# Shaping a minibinder against ribosomal protein uS17

The binder covers a polar surface of bacterial uS17, a protein of the small ribosomal subunit. The patch consists mostly of loops, with acidic and amide side chains beside a basic tail. The 93-residue minibinder meets it with its third and fourth helices. All structures and changes in binding described here are computed, not measured.

Target sequence: MEEQSKSGKKSFVGVVLSDKMDKTVVVSVESRKPHPKFKKFVKHRKKYKAHDEQNQCNAGDTVRIIESRPLSKEKHWVVTEILERAK

Starting binder: HLSEEEEEELLRRLDRIMNVLQIPRAILARLSPARRRWLRRNARKNYRRIRRSIRAGRPRAEIERALRDWAVVRMRIILEEIAEALAELAAQQ

Co-folded model of the target and the binder:
Amino acid sequence: MEEQSKSGKKSFVGVVLSDKMDKTVVVSVESRKPHPKFKKFVKHRKKYKAHDEQNQCNAGDTVRIIESRPLSKEKHWVVTEILERAK
Amino acid sequence: HLSEEEEEELLRRLDRIMNVLQIPRAILARLSPARRRWLRRNARKNYRRIRRSIRAGRPRAEIERALRDWAVVRMRIILEEIAEALAELAAQQ
């Protein structure tokens, strides 16, 4: 799921795959893309490293991330909220 | 970097955050097994991360910030659980 903020920053909803790093989570964002040959949408997943300042996310959580200025070489996203806790 | 006395003091503070800041038993009993599991996992990972920092002798200011930050987050989570439970009771049939 993809959203635009007022400032043009991208916002996604995804599932936390990894919470083992200090203040960093890996989030999987699913989208549907047209398949060139099948004329059907297929699922596509992309992984994002997002900042979790308070180490509050668990793996399996559904979270919202928003585009941010780079916090490191690989970290341009910030977790803004936990939408649903992992089962 | 950390003296043995400093390490022990910081570990005691860490243990207080883990063991004293807890969801009341009556509220905990109302939570689903999945929600209790989530809460336990969240607490354990933060406890272990800070414990490792203390044992590794990270700078005291860094450890103190981690303790303070986690205590705040843990208290917020506990208060959210209490508030949700009270809201459910207020809506009872």
């Amino acid at each position: 799921m993809e959203e635009q903020s007022k400032s043009g920053k991208k916002s996604f909803v995804g599932v936390v795959l990894s919470d083992k790093m200090d203040k960093t989570v890996v989030v999987s964002v699913e989208s549907r893309k047209p398949h060139p040959k099948f004329k059907k949408f297929v699922k596509h997943r992309k992984k994002y490293k997002a900042h979790d300042e308070q180490n509050q996310c668990n793996a399996g959580d559904t979270v919202r991330i928003i585009e941010s200025r780079p916090l490191s070489k690989e970290k341009h996203w910030v977790v803004t909220e936990i939408l649903e806790r992992a089962k | 970097h950390l003296s043995e006395e400093e390490e022990e003091e910081l570990l005691r503070r860490l243990d207080r955050i883990m063991n004293v800041l807890q969801i009341p038993r009556a509220i905990l009993a109302r939570l689903s097994p999945a929600r209790r599991r989530w809460l336990r996992r969240n607490a354990r990972k933060n406890y272990r991360r800070i414990r490792r920092s203390i044992r590794a002798g990270r700078p005291r200011a860094e450890i103190e910030r981690a303790l303070r930050d986690w205590a705040v987050v843990r208290m917020r989570i506990i208060l959210e659980e209490i508030a949700e439970a009270l809201a459910e009771l207020a809506a009872q049939q």

Every mutation is in the binder, and each trial is compared with the working design, the best so far.

## Trial 1: I23L+W38Y

I23, in helix 1, has no steady target contact. W38, in helix 3, lies against the target's N58, D61, R85 and A86, hydrogen-bonding to D61 and, through backbone, to N58. What happens to binding in this variant?

Result: It likely drops sharply, and the mutations are discarded. No reliable complex emerges, so contacts cannot explain the loss or assign it to either mutation.

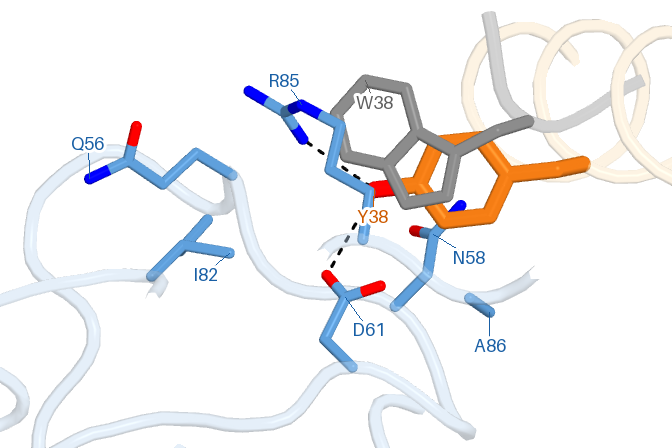
W38Y near target Q56, N58, D61, I82, R85 and A86, with the old side chain gray, the new one orange and target residues blue. These views use one predicted model apiece and draw its polar contacts as dashes; the text counts only contacts that most of the models share.

## Trial 2: A34V+R76G

A34, in helix 3, touches the target's K87, while R76, in helix 4, hydrogen-bonds to its Q54 and Q56. Would this variant lose grip?

Result: Yes, its predicted grip loosens greatly, and neither mutation stays. Its placement becomes uncertain. Glycine removes a hydrogen-bonding side chain and may destabilize the helix, though valine, also a poor helix former, could contribute.

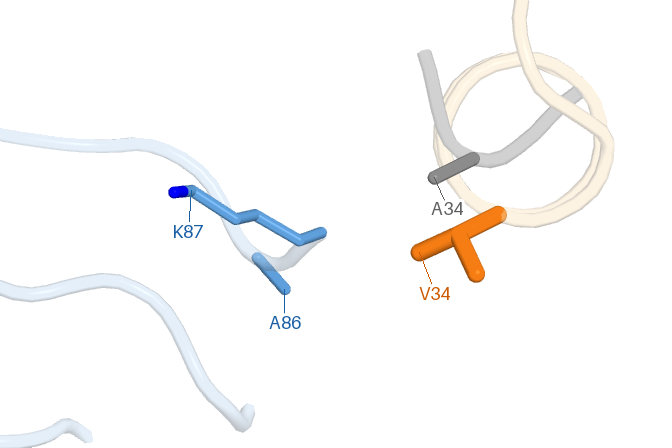
A34V beside target A86 and K87.

## Trial 3: A66R+V72S

Both residues sit in helix 4 without steady target contacts. Is the variant predicted to bind more strongly?

Result: Yes, it appears stronger and becomes the working design. R66 forms a salt bridge with the target's D22, despite the positive K23 nearby, while S72 makes no lasting contact. Binder R49 trades its own D22 bridge for hydrogen bonds to target N55 and the backbone of D19 and K20. The A34–K87 and R76–Q54 contacts lapse. Better pairing with the acidic loop may explain the gain, but neither mutation is tested alone.

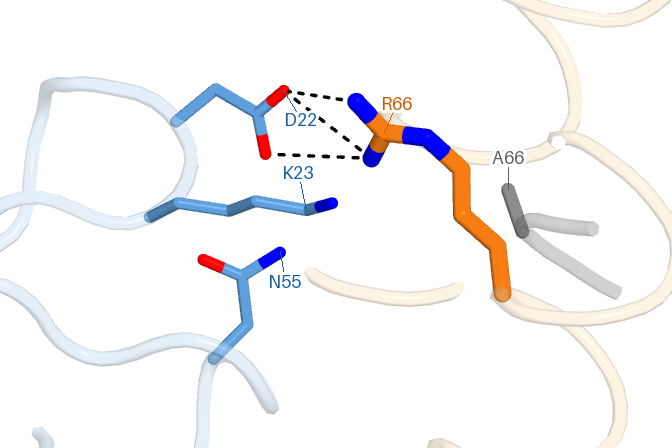
A66R with target D22, K23 and N55.

## Trial 4: N46H+R49F+E80L

In helix 3, N46 hydrogen-bonds to the backbone of target N55, and R49 engages D19, K20, D22 and N55. In helix 4, E80 forms a salt bridge with target R85. What happens to binding?

Result: It likely falls steeply, so the working design stands. No dependable binding arrangement is found. Phenylalanine and leucine cannot replace those polar bonds, and histidine changes the geometry, so all three are suspects.

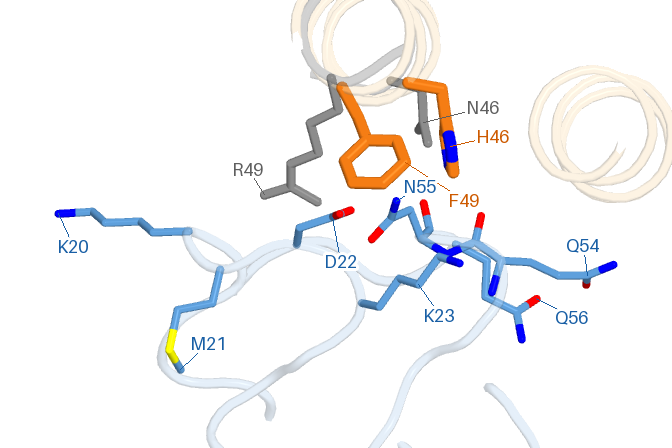
R49F and N46H, overlaid on the earlier design's pose, near target K20–K23 and Q54–Q56.

## Trial 5: W38Y+N42Q

W38 still rests on the target's N58, D61, R85 and A86. One turn along, N42 hydrogen-bonds to target N58 and the backbone of Q56. Would this variant lose grip?

Result: Yes, its modelled grip is far looser, and both mutations are dropped. The binder's position is unresolved. Glutamine's extra length may misplace the amide, although this pair cannot separate that from the ring swap.

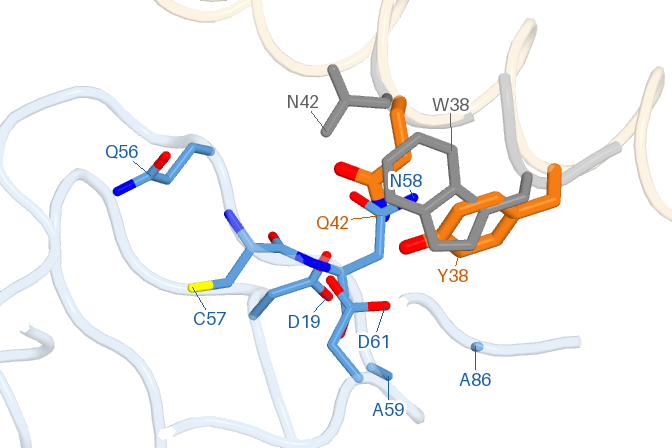
W38Y and N42Q, overlaid on the earlier design's pose, near target D19, Q56–A59, D61 and A86.

## Trial 6: P24S

P24 lies in a binder loop, with no steady hold on the target. Is the variant predicted to bind more strongly?

Result: Yes, it appears stronger, and P24S is carried forward. S24 makes no lasting contact either. Elsewhere, binder A34, N42 and E81 gain contacts with target K87, N55 and R85, respectively, while some packing by N42, D69 and V73 disappears. A more flexible loop may let the helices settle differently, but the contacts offer no direct explanation.

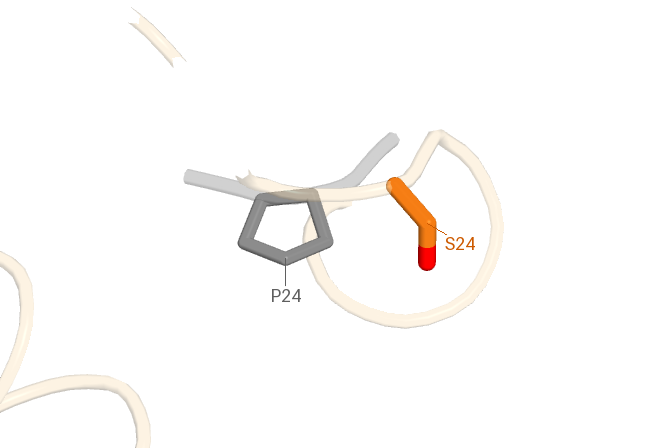
P24S, with no target residue close enough to draw.

## Trial 7: W38Y+S53R+I77L

W38 retains its contacts around the target's N58 and D61. S53, in helix 3, has no steady partner, and I77, in helix 4, only grazes target Q56 and R85. What happens to binding?

Result: It likely goes up, and all three mutations are kept. Y38 preserves tryptophan's contacts and adds a hydrogen bond to target R85. R53 forms a salt bridge with D22, and L77 nestles against R85. Binder D69 and V73 regain their packing, while the N42–N55 and E81–R85 links lapse. Credit cannot be divided, but tyrosine evidently fits in this setting despite trials 1 and 5.

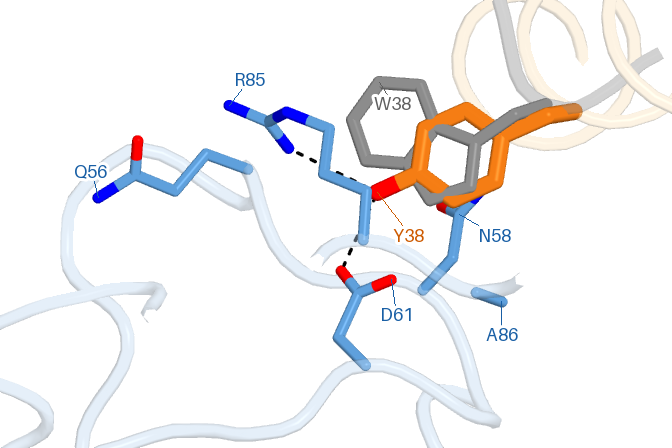
W38Y among target Q56, N58, D61, R85 and A86.

## Trial 8: N42Q

N42 hydrogen-bonds to the target's N58 and Q56 backbone. Would changing it alone cost the binder its grip?

Result: Yes, predicted grip loosens drastically, so N42 stays. The complex is no longer modelled convincingly. Glutamine has the same amide on a longer arm, suggesting that this site demands asparagine's short reach. That could also account for trial 5.

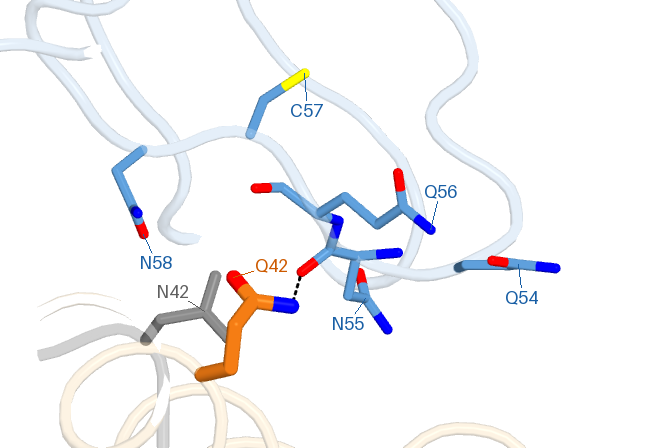
N42Q beside target Q54, N55, Q56, C57 and N58.

## Trial 9: N42Q+D69N

N42 bonds to the target's Q56 and N58. D69, in helix 4, touches target Q54 and sits near the similarly negative E53. Is the variant predicted to bind more strongly?

Result: No, it appears far weaker and is set aside. No trustworthy placement emerges. Removing a possible repulsion does not rescue N42Q, which suffices for a large loss by itself.

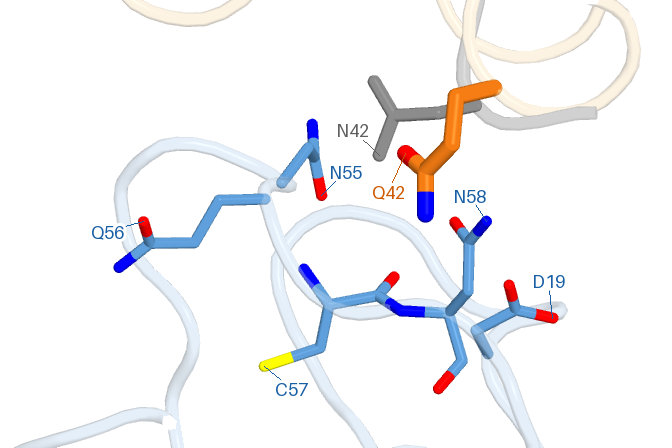
N42Q, overlaid on the earlier design's pose, near target D19 and N55–N58.

## Trial 10: L39G+D69N

L39, in helix 3, has no steady target contact, while D69 lies by the target's E53 and Q54. What happens to binding?

Result: It likely plunges, and neither mutation is kept. The docking is uncertain. Glycine next to Y38 may weaken the helix that presents it, but D69N could also be responsible.

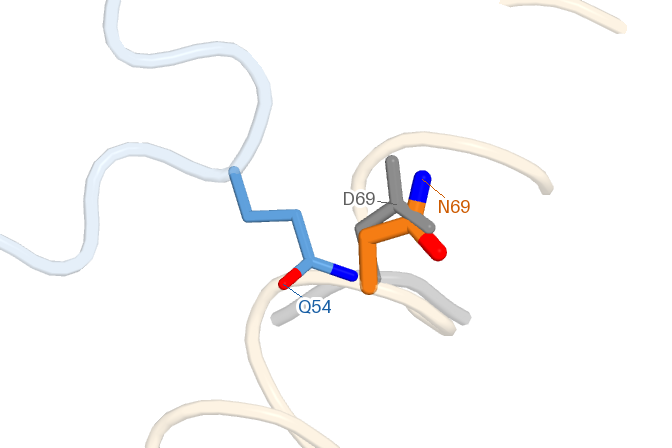
D69N, overlaid on the earlier design's pose, beside target Q54.

## Trial 11: I23L+E81F

Neither I23 in helix 1 nor E81 in helix 4 now makes steady target contact. Would this variant lose grip?

Result: No, its predicted grip tightens, and both mutations join the working design. F81 settles against the target's R85, while L23 still has no steady partner. Aromatic rings pair well with arginine, a plausible source of the gain, though an indirect effect of L23 remains possible.

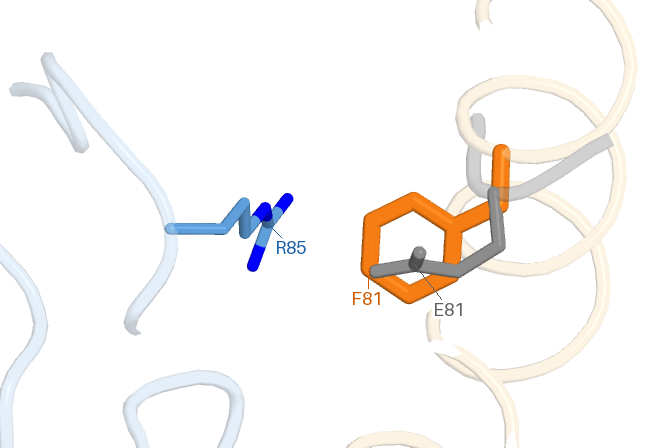
E81F beside target R85.

## Trial 12: R66K

R66 forms a salt bridge with the target's D22, close to K23. Is the variant predicted to bind more strongly?

Result: No, it appears weaker, so R66 remains. Lysine keeps the bridge and the nearby like charge, but binder R49 loses its hydrogen bond to target N55. Arginine's broad, flat tip may organize this polar network better than charge alone can.

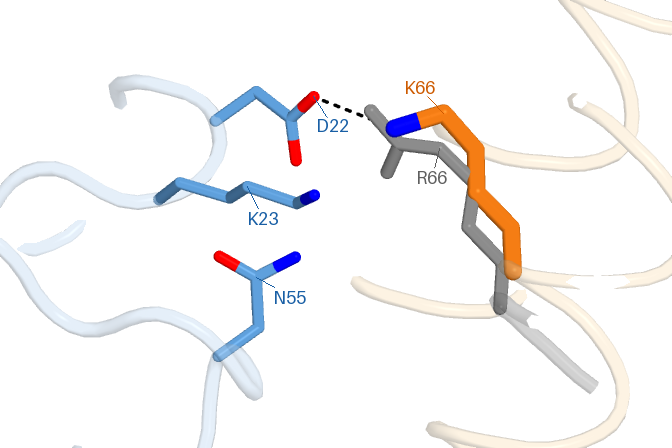
R66K with target D22, K23 and N55.

## Trial 13: K45Q+R53E

In helix 3, K45 forms a salt bridge with the target's D19 and hydrogen-bonds to N58 and the C57 backbone. R53 pairs with target D22. What happens to binding?

Result: It likely goes far down, and the variant is rejected. No credible complex forms in the prediction. Neutralizing one positive charge and reversing another probably suits the acidic loop poorly, though their shares are unknown.

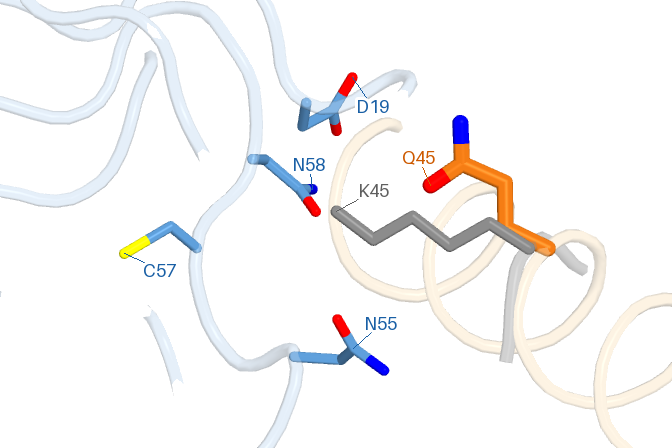
K45Q, overlaid on the earlier design's pose, near target D19, N55, C57 and N58.

## Trial 14: R49H+L77E

R49 touches the target's D22 and hydrogen-bonds to N55 and the D19 and K20 backbone. L77 leans on target R85. Would this variant lose grip?

Result: Yes, a much looser grip is expected, and both original residues stay. The binder finds no definite position. Histidine probably cannot span arginine's network, consistent with trial 4, but swapping leucine's nonpolar packing for a charge may also hurt.

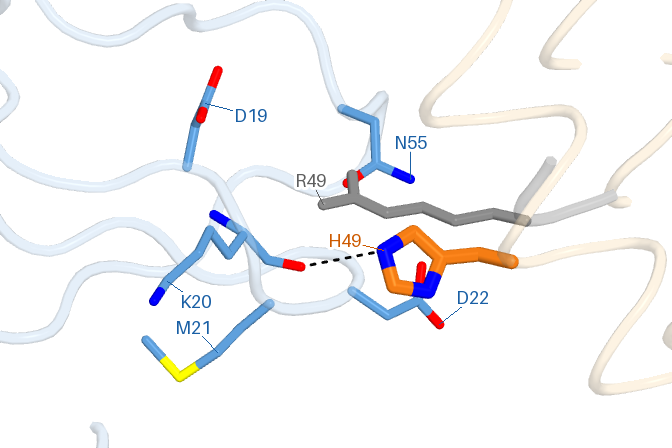
R49H near target D19, K20, M21, D22 and N55.

## Trial 15: R41T+R66N+D69R

R41, in helix 3, forms a salt bridge with the target's D19, as R66 does with D22. D69 sits by target E53 and Q54. Is the variant predicted to bind more strongly?

Result: No, it appears much weaker and is not adopted. T41 merely brushes target N58, and N66 has no steady contact. R69 pairs with E53 but approaches the positive K23. Binder N42 and R49 gain hydrogen bonds to the N55 and M21 backbone, respectively. These gains apparently cannot offset the lost bridges to the acidic loop.

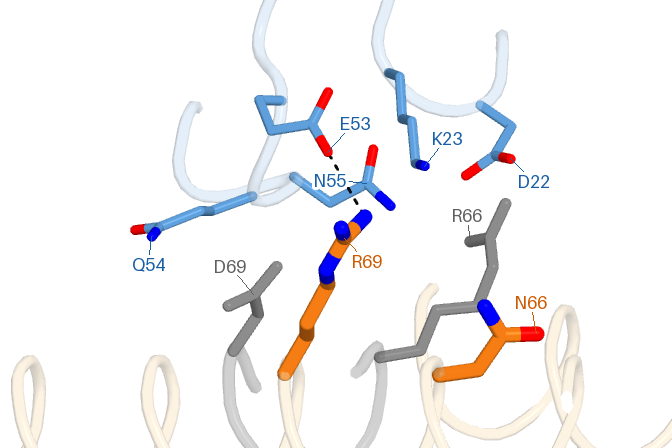
D69R and R66N near target D22, K23, E53, Q54 and N55.

## Trial 16: Y38R

Y38 lies against the target's N58, D61, R85 and A86, hydrogen-bonding to all but A86. What happens to binding?

Result: It likely drops heavily, so Y38 is retained. No reliable bound structure results. Arginine might pair with D61, but it lacks the ring that tryptophan and tyrosine share and could repel R85.

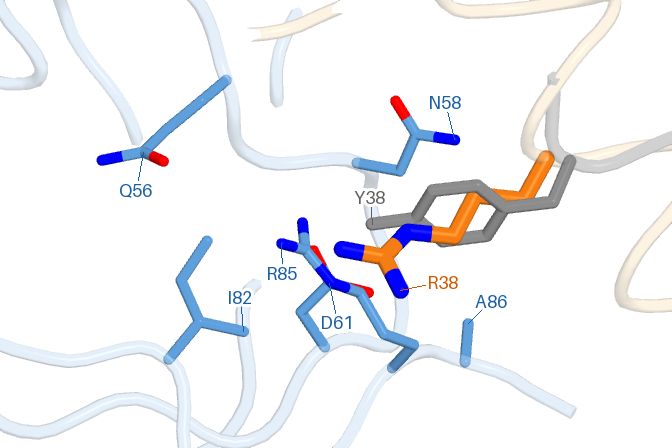
Y38R, overlaid on the earlier design's pose, near target Q56, N58, D61, I82, R85 and A86.

## What this target wants

The best design comes from trial 11 and carries I23L+P24S+W38Y+S53R+A66R+V72S+I77L+E81F. It is predicted to bind far better than the start, with a confidently modelled interface.

Final binder: HLSEEEEEELLRRLDRIMNVLQLSRAILARLSPARRRYLRRNARKNYRRIRRRIRAGRPRAEIERRLRDWASVRMRLILEFIAEALAELAAQQ

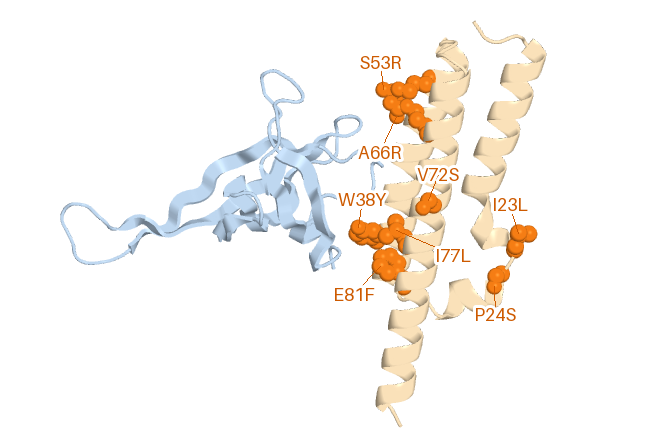
The final complex, with the target pale blue, the binder pale orange and side chains that differ from the start as orange spheres.

The predictions favor long, positive side chains facing the target's acidic loop: binder R41 and K45 at D19, and R49, R53 and R66 around D22. Arginine outperforms lysine at 66. Along target Q54–N58, they favor hydrogen bonds from binder N42, N46 and R76. Near target R85, they favor an aromatic residue at binder position 38, nonpolar packing from L77 and F81, and a salt bridge from E80.

The clearest changes to avoid, each tested alone, are lengthening N42 to glutamine and replacing Y38 with arginine. Evidence from combined mutations also argues, less firmly, against removing positive charge opposite the acidic loop or putting glycine into the binding helices.